# Minibinder variants against a cupredoxin family copper-binding protein

The site on this target, a cupredoxin family copper-binding protein from Alphaproteobacteria, is built almost entirely from loops, with hydrophobic side chains lying among aspartates, histidines and exposed backbone. A binder must cover the nonpolar surface while compensating any polar groups that it removes from water.

Target sequence: MVTVASVTRAAAPPAAAAVRIDNFTFKDPVVTVKPGTTVTWTNGDDIPHTVVSKDGAFKSKVLDTGDRFSFTFAKPGKFGYYCSLHPHMTGTIIVRA

Starting minibinder, 94 residues: NKRIRKSLYYYASIYMSAEPPEEKWEELRKYLKAGDLRKIAEFLLEEIDSPEFEEGYARYMAIMRGRDEKEAAKEFREKREEIRENIRENLKQL

In silico complex, binder last:
Amino acid sequence: MVTVASVTRAAAPPAAAAVRIDNFTFKDPVVTVKPGTTVTWTNGDDIPHTVVSKDGAFKSKVLDTGDRFSFTFAKPGKFGYYCSLHPHMTGTIIVRA
Amino acid sequence: NKRIRKSLYYYASIYMSAEPPEEKWEELRKYLKAGDLRKIAEFLLEEIDSPEFEEGYARYMAIMRGRDEKEAAKEFREKREEIRENIRENLKQL
Repeated sequence: MVTVASVTRAAAPPAAAAVRIDNFTFKDPVVTVKPGTTVTWTNGDDIPHTVVSKDGAFKSKVLDTGDRFSFTFAKPGKFGYYCSLHPHMTGTIIVRA
Repeated sequence: NKRIRKSLYYYASIYMSAEPPEEKWEELRKYLKAGDLRKIAEFLLEEIDSPEFEEGYARYMAIMRGRDEKEAAKEFREKREEIRENIRENLKQL
């Protein structure tokens, strides 16, 4: 007796997390995710912002109000980032199995 | 007024592109969150002669417009009075 093969099955949905940019702040400023998670930033301010990694792994375009930027974190680690327009704005993605 | 808000938020973003002292950063953030256009304009007028405003202009123009920072800083010094008067006119209409 043969069970249904998985040749046609879809992959499990990718893990996802969201960061809101609100009032010159990344909310939440520290987010922990598993490897393979796609993080999406959304700019909620009436002021442009960016999302730029400190280690050079990612750099968004300028995000106007409502614009989004996504990055998929494949490897464990701590990934600091900031807004290049407003360097006081910082955040960290912690990737942990 | 939507046009006045856009103008004041533009200059606020310029100022915030510097690394101002924490107290000044938090003060302006508070006014921006509240949408207090009068307080934003008054803050910017108080800061128009600060080194932060020139530094912020230079950084903003470098990132947003690909400008050379030293040339942008020089441009700000030449336009400072025009910007001051723009903000004053916005404040009068509030």

All structures and outcomes here are computed predictions rather than measurements, so real binding may differ.

At the start, binder helix 1 meets target F24, D46, I47, L85 and H86. Helix 2 lies around target F24 and H88, and helix 4 covers target P48, V62, S84 and L85. Each trial mutates the running best, initially the starting design, and is compared with it.

## Trial 1: M to W at position 16, R to M at position 59

With M to W at position 16 and R to M at position 59, predicted binding is much weaker. Binder W16 still rests on target F24, but binder W25 loses target F24 and H86, and binder R29 stops packing against F24, suggesting crowding. Binder M59 gives up faint contacts with target S84, L85 and P87. Either mutation could be responsible.

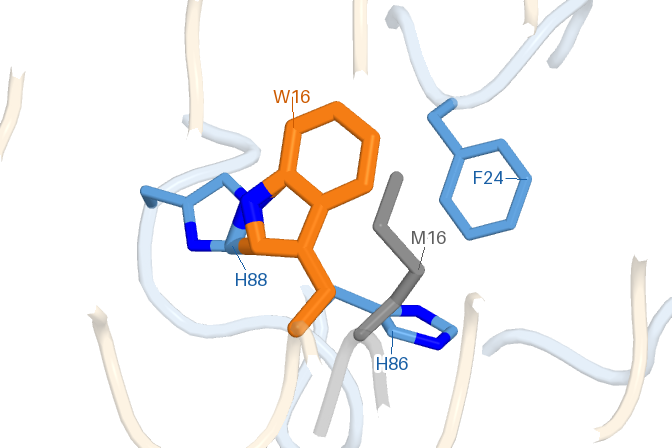
M to W at position 16, with the old side chain gray, the new one orange and target F24, H86 and H88 blue. Each close-up shows one of several predicted models, with close polar atoms joined by dashes; the text goes by what most predictions agree on, which may be fewer bonds.

## Trial 2: R to P at position 29

R to P at position 29 scores about level with the running best and is not kept. Proline in helix 2 retains the packing on target F24 but loses hydrogen bonds to target T25 and the N23 backbone, so those bonds appear to contribute little.

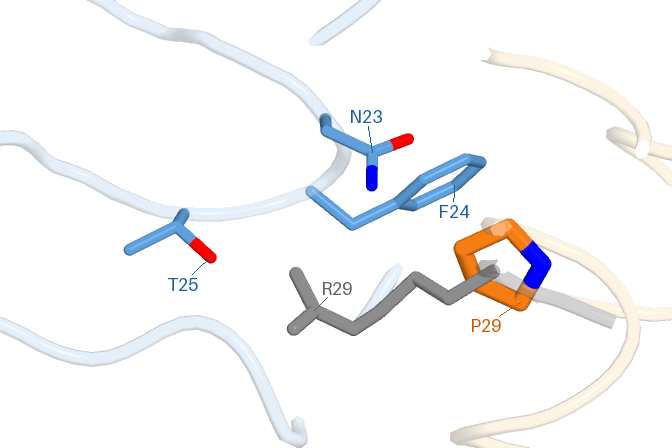
R to P at position 29, beside target N23, F24 and T25.

## Trial 3: E to I at position 19, Y to L at position 60

E to I at position 19 with Y to L at position 60 comes out behind in the prediction. In a binder loop, I19 keeps target P87 and adds H88. In helix 4, binder L60 still grazes target L85 but no longer P48. These small changes do not clearly explain the decline.

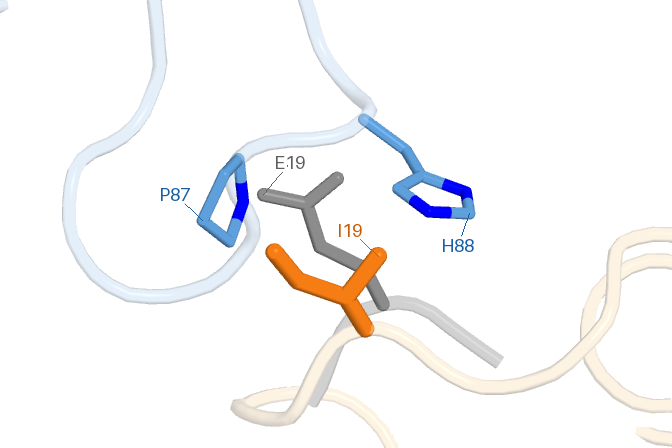
E to I at position 19, with target P87 and H88.

## Trial 4: R to Y at position 5, S to Y at position 17

R to Y at position 5 and S to Y at position 17 are together expected to reduce affinity sharply. In the running best, binder R5 forms a salt bridge with target D46, and binder S17 hydrogen-bonds to the target L85 backbone. Tyrosine could disrupt either helix 1 contact, but the variant cannot be placed reliably on the target.

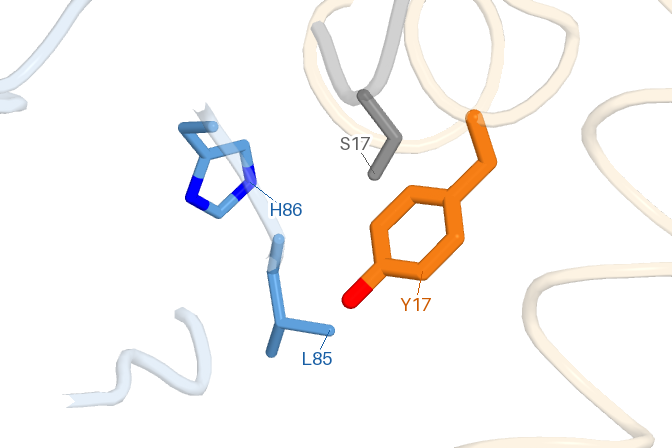
S to Y at position 17, near target L85 and H86.

## Trial 5: Y to R at position 60

Y to R at position 60 leaves predicted binding essentially unchanged, and tyrosine stays. Both side chains only brush target P48 and L85, consistent with a peripheral position.

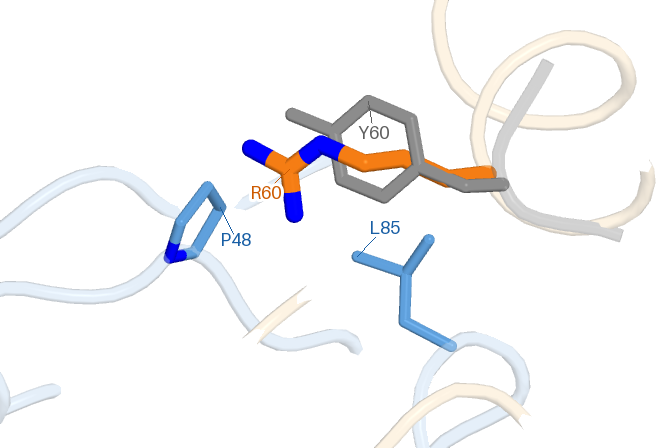
Y to R at position 60, with target P48 and L85.

## Trial 6: R to S at position 29, R to M at position 59

The pairing of R to S at position 29 with R to M at position 59 scores far below the running best. Binder S29 loses target F24 and T25 and only grazes N23, while binder M59 makes no lasting contact. Proline is tolerated at position 29 and M59 also appears in trial 1, so suspicion falls on M59, although neither trial isolates it.

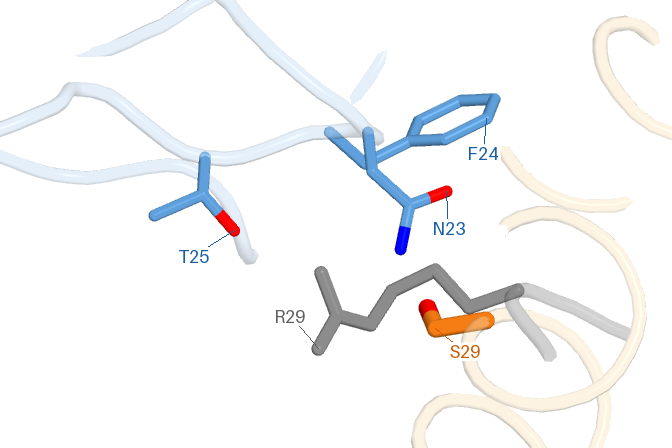
R to S at position 29, beside target N23, F24 and T25.

## Trial 7: L to F at position 32

L to F at position 32 makes predicted binding much weaker. Binder L32, in helix 2, sits against target F24 and I47. The variant's placement is too uncertain for its contacts to explain the loss.

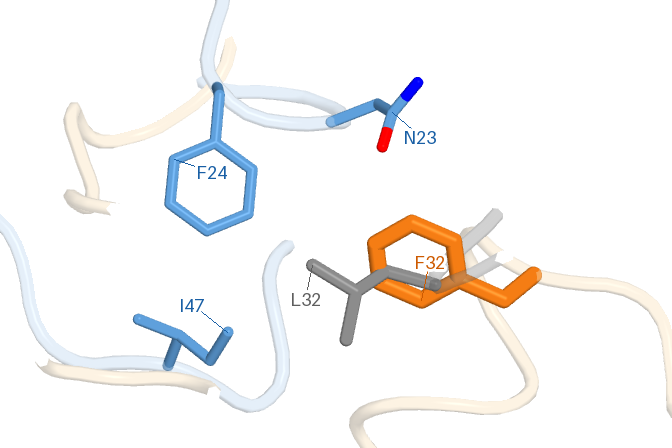
L to F at position 32, overlaid on the earlier design's pose, with target N23, F24 and I47.

## Trial 8: M to K at position 64

M to K at position 64 comes out about even in the prediction and is not adopted. Lysine in helix 4 keeps target P48 and V62 but loses L85. Its aliphatic stem probably replaces much of the methionine's packing.

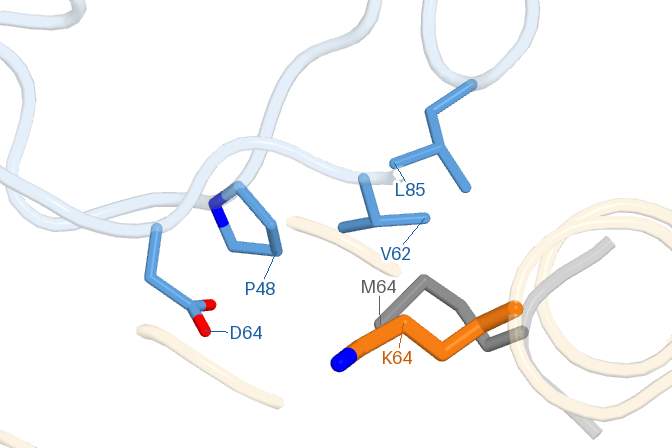
M to K at position 64, with target P48, V62, D64 and L85.

## Trial 9: S to D at position 17, E to L at position 22

Predicted binding is far weaker with S to D at position 17 and E to L at position 22. No reliable complex emerges. Binder E22 only skims target H88, whereas binder S17 bonds to the target L85 backbone. Aspartate normally cannot donate a hydrogen bond as serine does, a plausible but unisolated cause.

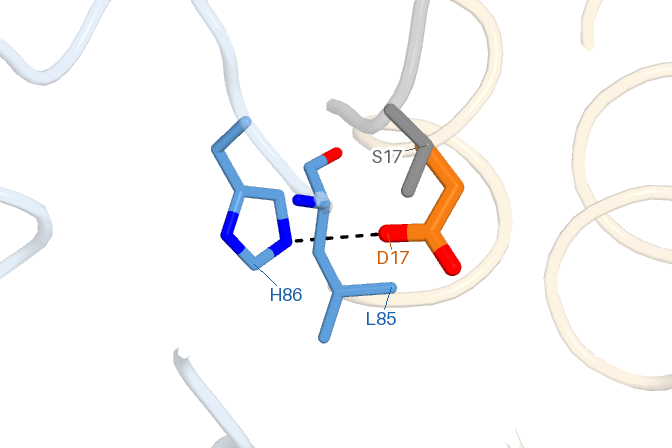
S to D at position 17, near target L85 and H86.

## Trial 10: S to M at position 13, E to N at position 22

S to M at position 13 with E to N at position 22 falls far behind in the prediction. Binder M13 packs against target I47 and P48 but loses serine's hydrogen bonds to target H86, and binder N22 has no stable contact. Binder P21 gains target H88, while binder W25, R29 and M64 lose target H86, T25 and P48, respectively. The larger M13 may shift the interface.

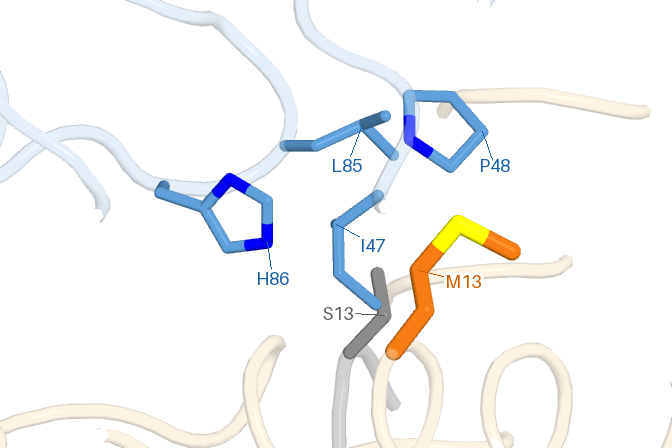
S to M at position 13, with target I47, P48, L85 and H86.

## Trial 11: W to R at position 25

W to R at position 25 is expected to enhance affinity, and the variant becomes the running best. Tryptophan in helix 2 contacts target F24, H86, H88 and M89, while arginine keeps only H88. However, binder M16 gains a backbone hydrogen bond to target H88. Replacing the bulky ring may let this histidine settle against the binder.

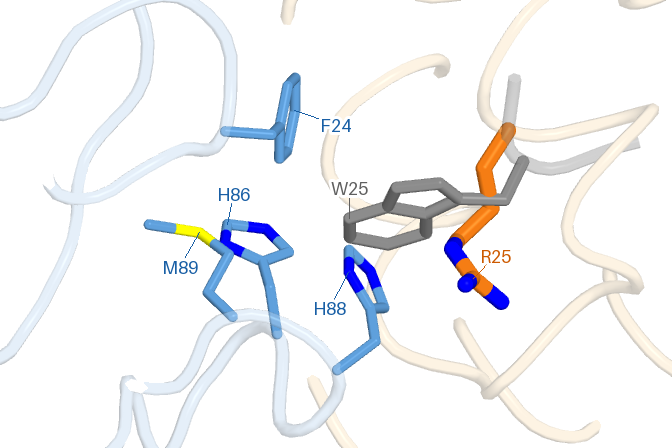
W to R at position 25, with target F24, H86, H88 and M89.

## Trial 12: R to E at position 25

R to E at position 25 scores far below the running best. Glutamate packs against and hydrogen-bonds to target H88, and binder E19 also reaches it, but the bond from the binder M16 backbone disappears. Glutamate may compete for the histidine, so removing tryptophan's bulk seems insufficient on its own.

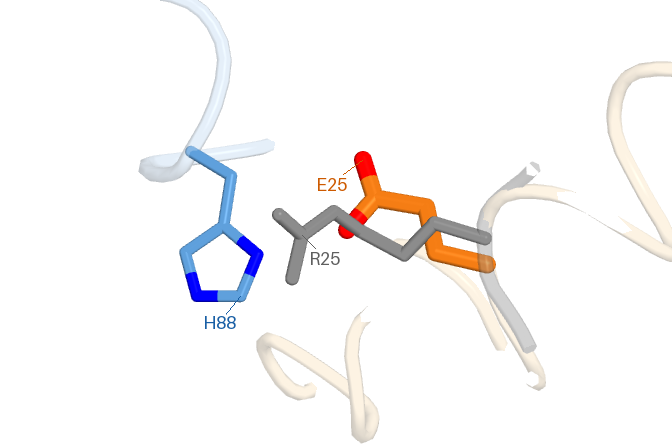
R to E at position 25, beside target H88.

## Trial 13: S to N at position 13

S to N at position 13 is expected to reduce affinity greatly. Asparagine keeps target I47 and a side-chain hydrogen bond to target H86, but the backbone bond to H86 is lost. So are binder M16's bond to target H88 and binder Y60's contact with target L85. As with methionine, the space seems too tight.

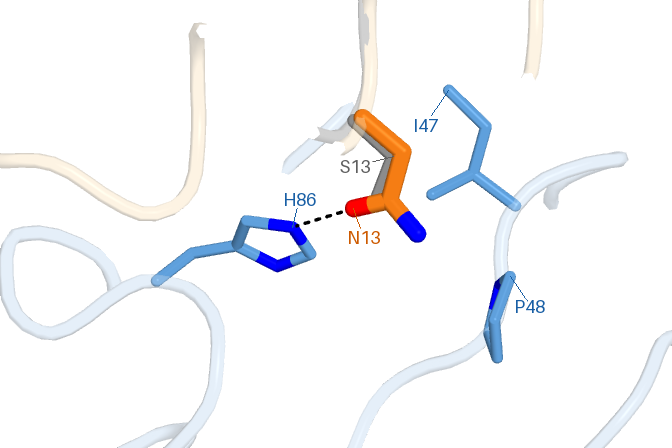
S to N at position 13, with target I47, P48 and H86.

## Trial 14: R to K at position 5

R to K at position 5 makes little difference to predicted binding, and arginine stays. Lysine preserves the salt bridge to target D46, suggesting that either cation serves. Binder L32 also picks up packing on target I47, without evident benefit.

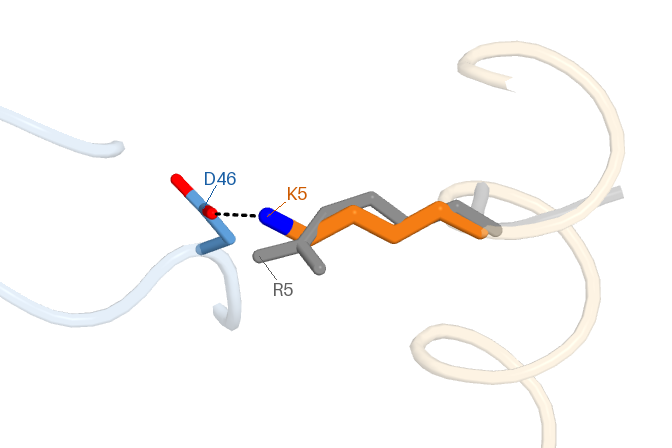
R to K at position 5, beside target D46.

## Trial 15: K to E at position 2, L to Y at position 32

With K to E at position 2 and L to Y at position 32, predicted binding is stronger, and both mutations are carried forward. Binder position 2 makes no persistent contact before or after. Where leucine touches target F24, tyrosine spans target N23, F24, D45 and I47 and hydrogen-bonds to D45 and the D46 backbone. Binder M16 adds packing on target H88, while binder R29 loses its bond to target N23.

Y32 is the likelier contributor, though it is not tested alone. Given phenylalanine's poor showing in an earlier background, the hydroxyl may be what lets a ring suit this polar edge.

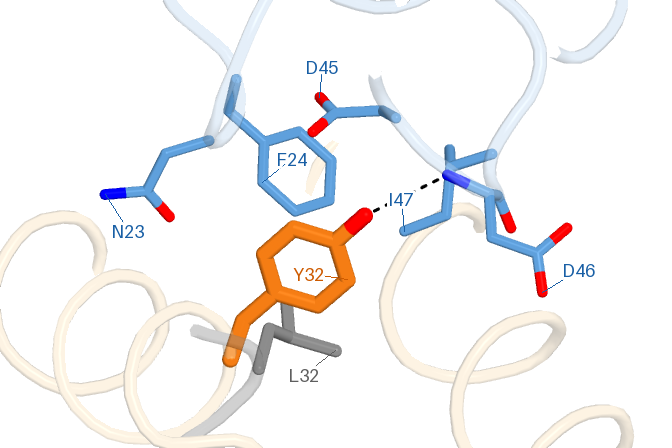
L to Y at position 32, with target N23, F24, D45, D46 and I47.

## Trial 16: R to H at position 5

R to H at position 5 comes out behind in the prediction. A hydrogen bond replaces the salt bridge to target D46. Shorter and mostly neutral, histidine probably complements the carboxylate less well than arginine or lysine.

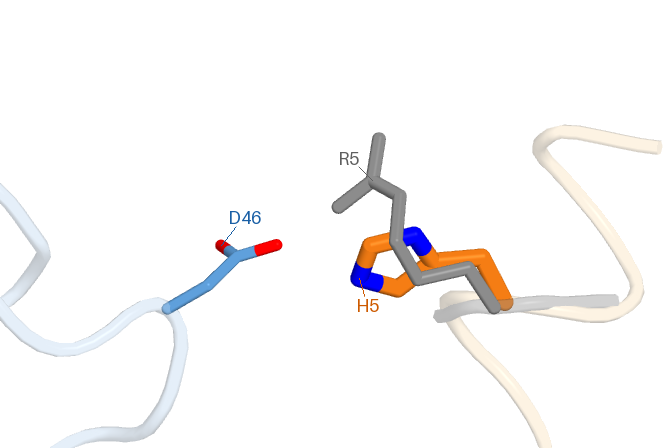
R to H at position 5, beside target D46.

## Trial 17: E to L at position 19

E to L at position 19 scores on a par with the running best and is not kept. Glutamate only grazes target P87, while leucine packs against P87 and H88. Binder M16 loses its own packing on target H88, which may cancel the gain.

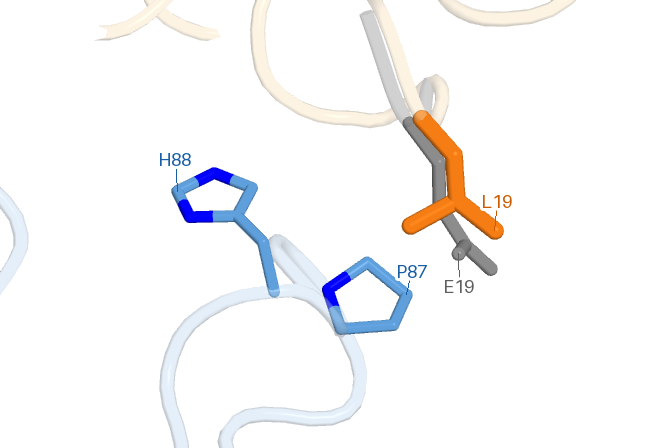
E to L at position 19, with target P87 and H88.

## Trial 18: R to H at position 59

R to H at position 59 comes out ahead in the prediction and joins the running best. Arginine in helix 4 rests on target P87 alone. Histidine keeps that contact, adds target L85 and hydrogen-bonds to the target S84 backbone. A compact polar ring appears to suit both the loop's nonpolar side chains and its exposed backbone.

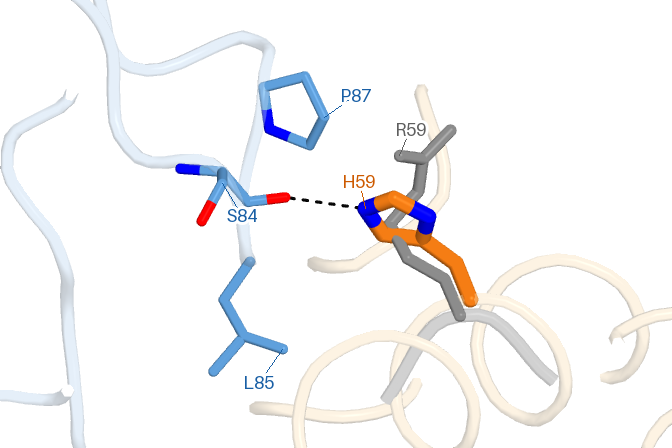
R to H at position 59, with target S84, L85 and P87.

## Trial 19: H to W at position 59, M to I at position 64

H to W at position 59 combined with M to I at position 64 weakens predicted binding. Binder W59 keeps target P87 and the S84 bond but loses L85. Binder I64 retains target L85 without reaching P48 or V62, and binder I63 loses target S84. Reduced packing is a likely cause, but the two mutations' effects cannot be separated.

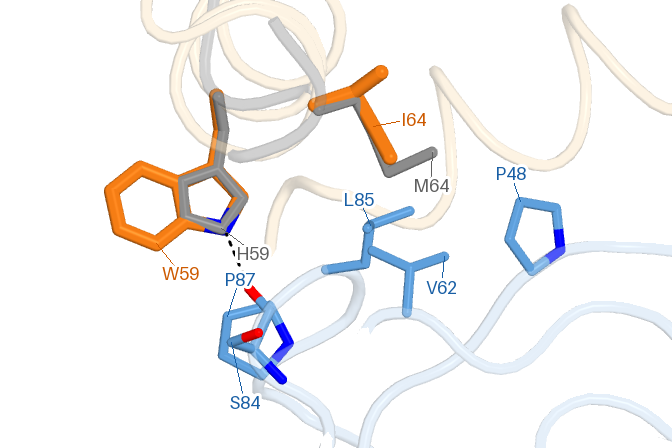
H to W at position 59 and M to I at position 64, with target P48, V62, S84, L85 and P87.

## The final design and what the target favors

The best design overall comes from trial 18. It carries K to E at position 2, W to R at position 25, L to Y at position 32 and R to H at position 59. Its predicted binding is much stronger than that of the start, and its interface is modelled with confidence.

Final sequence: NERIRKSLYYYASIYMSAEPPEEKREELRKYYKAGDLRKIAEFLLEEIDSPEFEEGYAHYMAIMRGRDEKEAAKEFREKREEIRENIRENLKQL

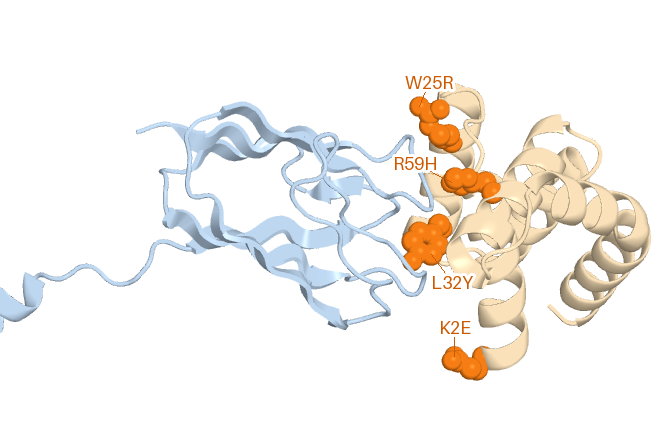
The final complex, with the target pale blue, the binder pale orange and the side chains that differ from the start as orange spheres.

On binder helix 1, the predictions favor a long cation at position 5 for target D46, and small serines at positions 13 and 17 for target H86 and the L85 backbone, although position 17 is never varied alone. Binder Y9, which is not mutated, covers target D46 and I47. Binder M16 packs against target F24 and H88, and its backbone bond to H88 appears worth preserving.

On helices 2 and 4, they favor arginine at position 25 beside target H88, tyrosine at position 32 to link target F24 and I47 with D45 and D46, and histidine at position 59 against target S84, L85 and P87. Binder I63 and M64 supply nonpolar cover for target L85. Binder positions 19, 29, 60 and 64 each tolerate at least one substitution.

The predictions argue against larger residues at position 13, glutamate at 25, phenylalanine at 32 and histidine at 5. Tryptophan at 16, tyrosine or aspartate at 17 and methionine at 59 are also suspect, on paired evidence only. Overall, the predictions favor close packing joined to hydrogen bonds with the target's loops over extra contact alone.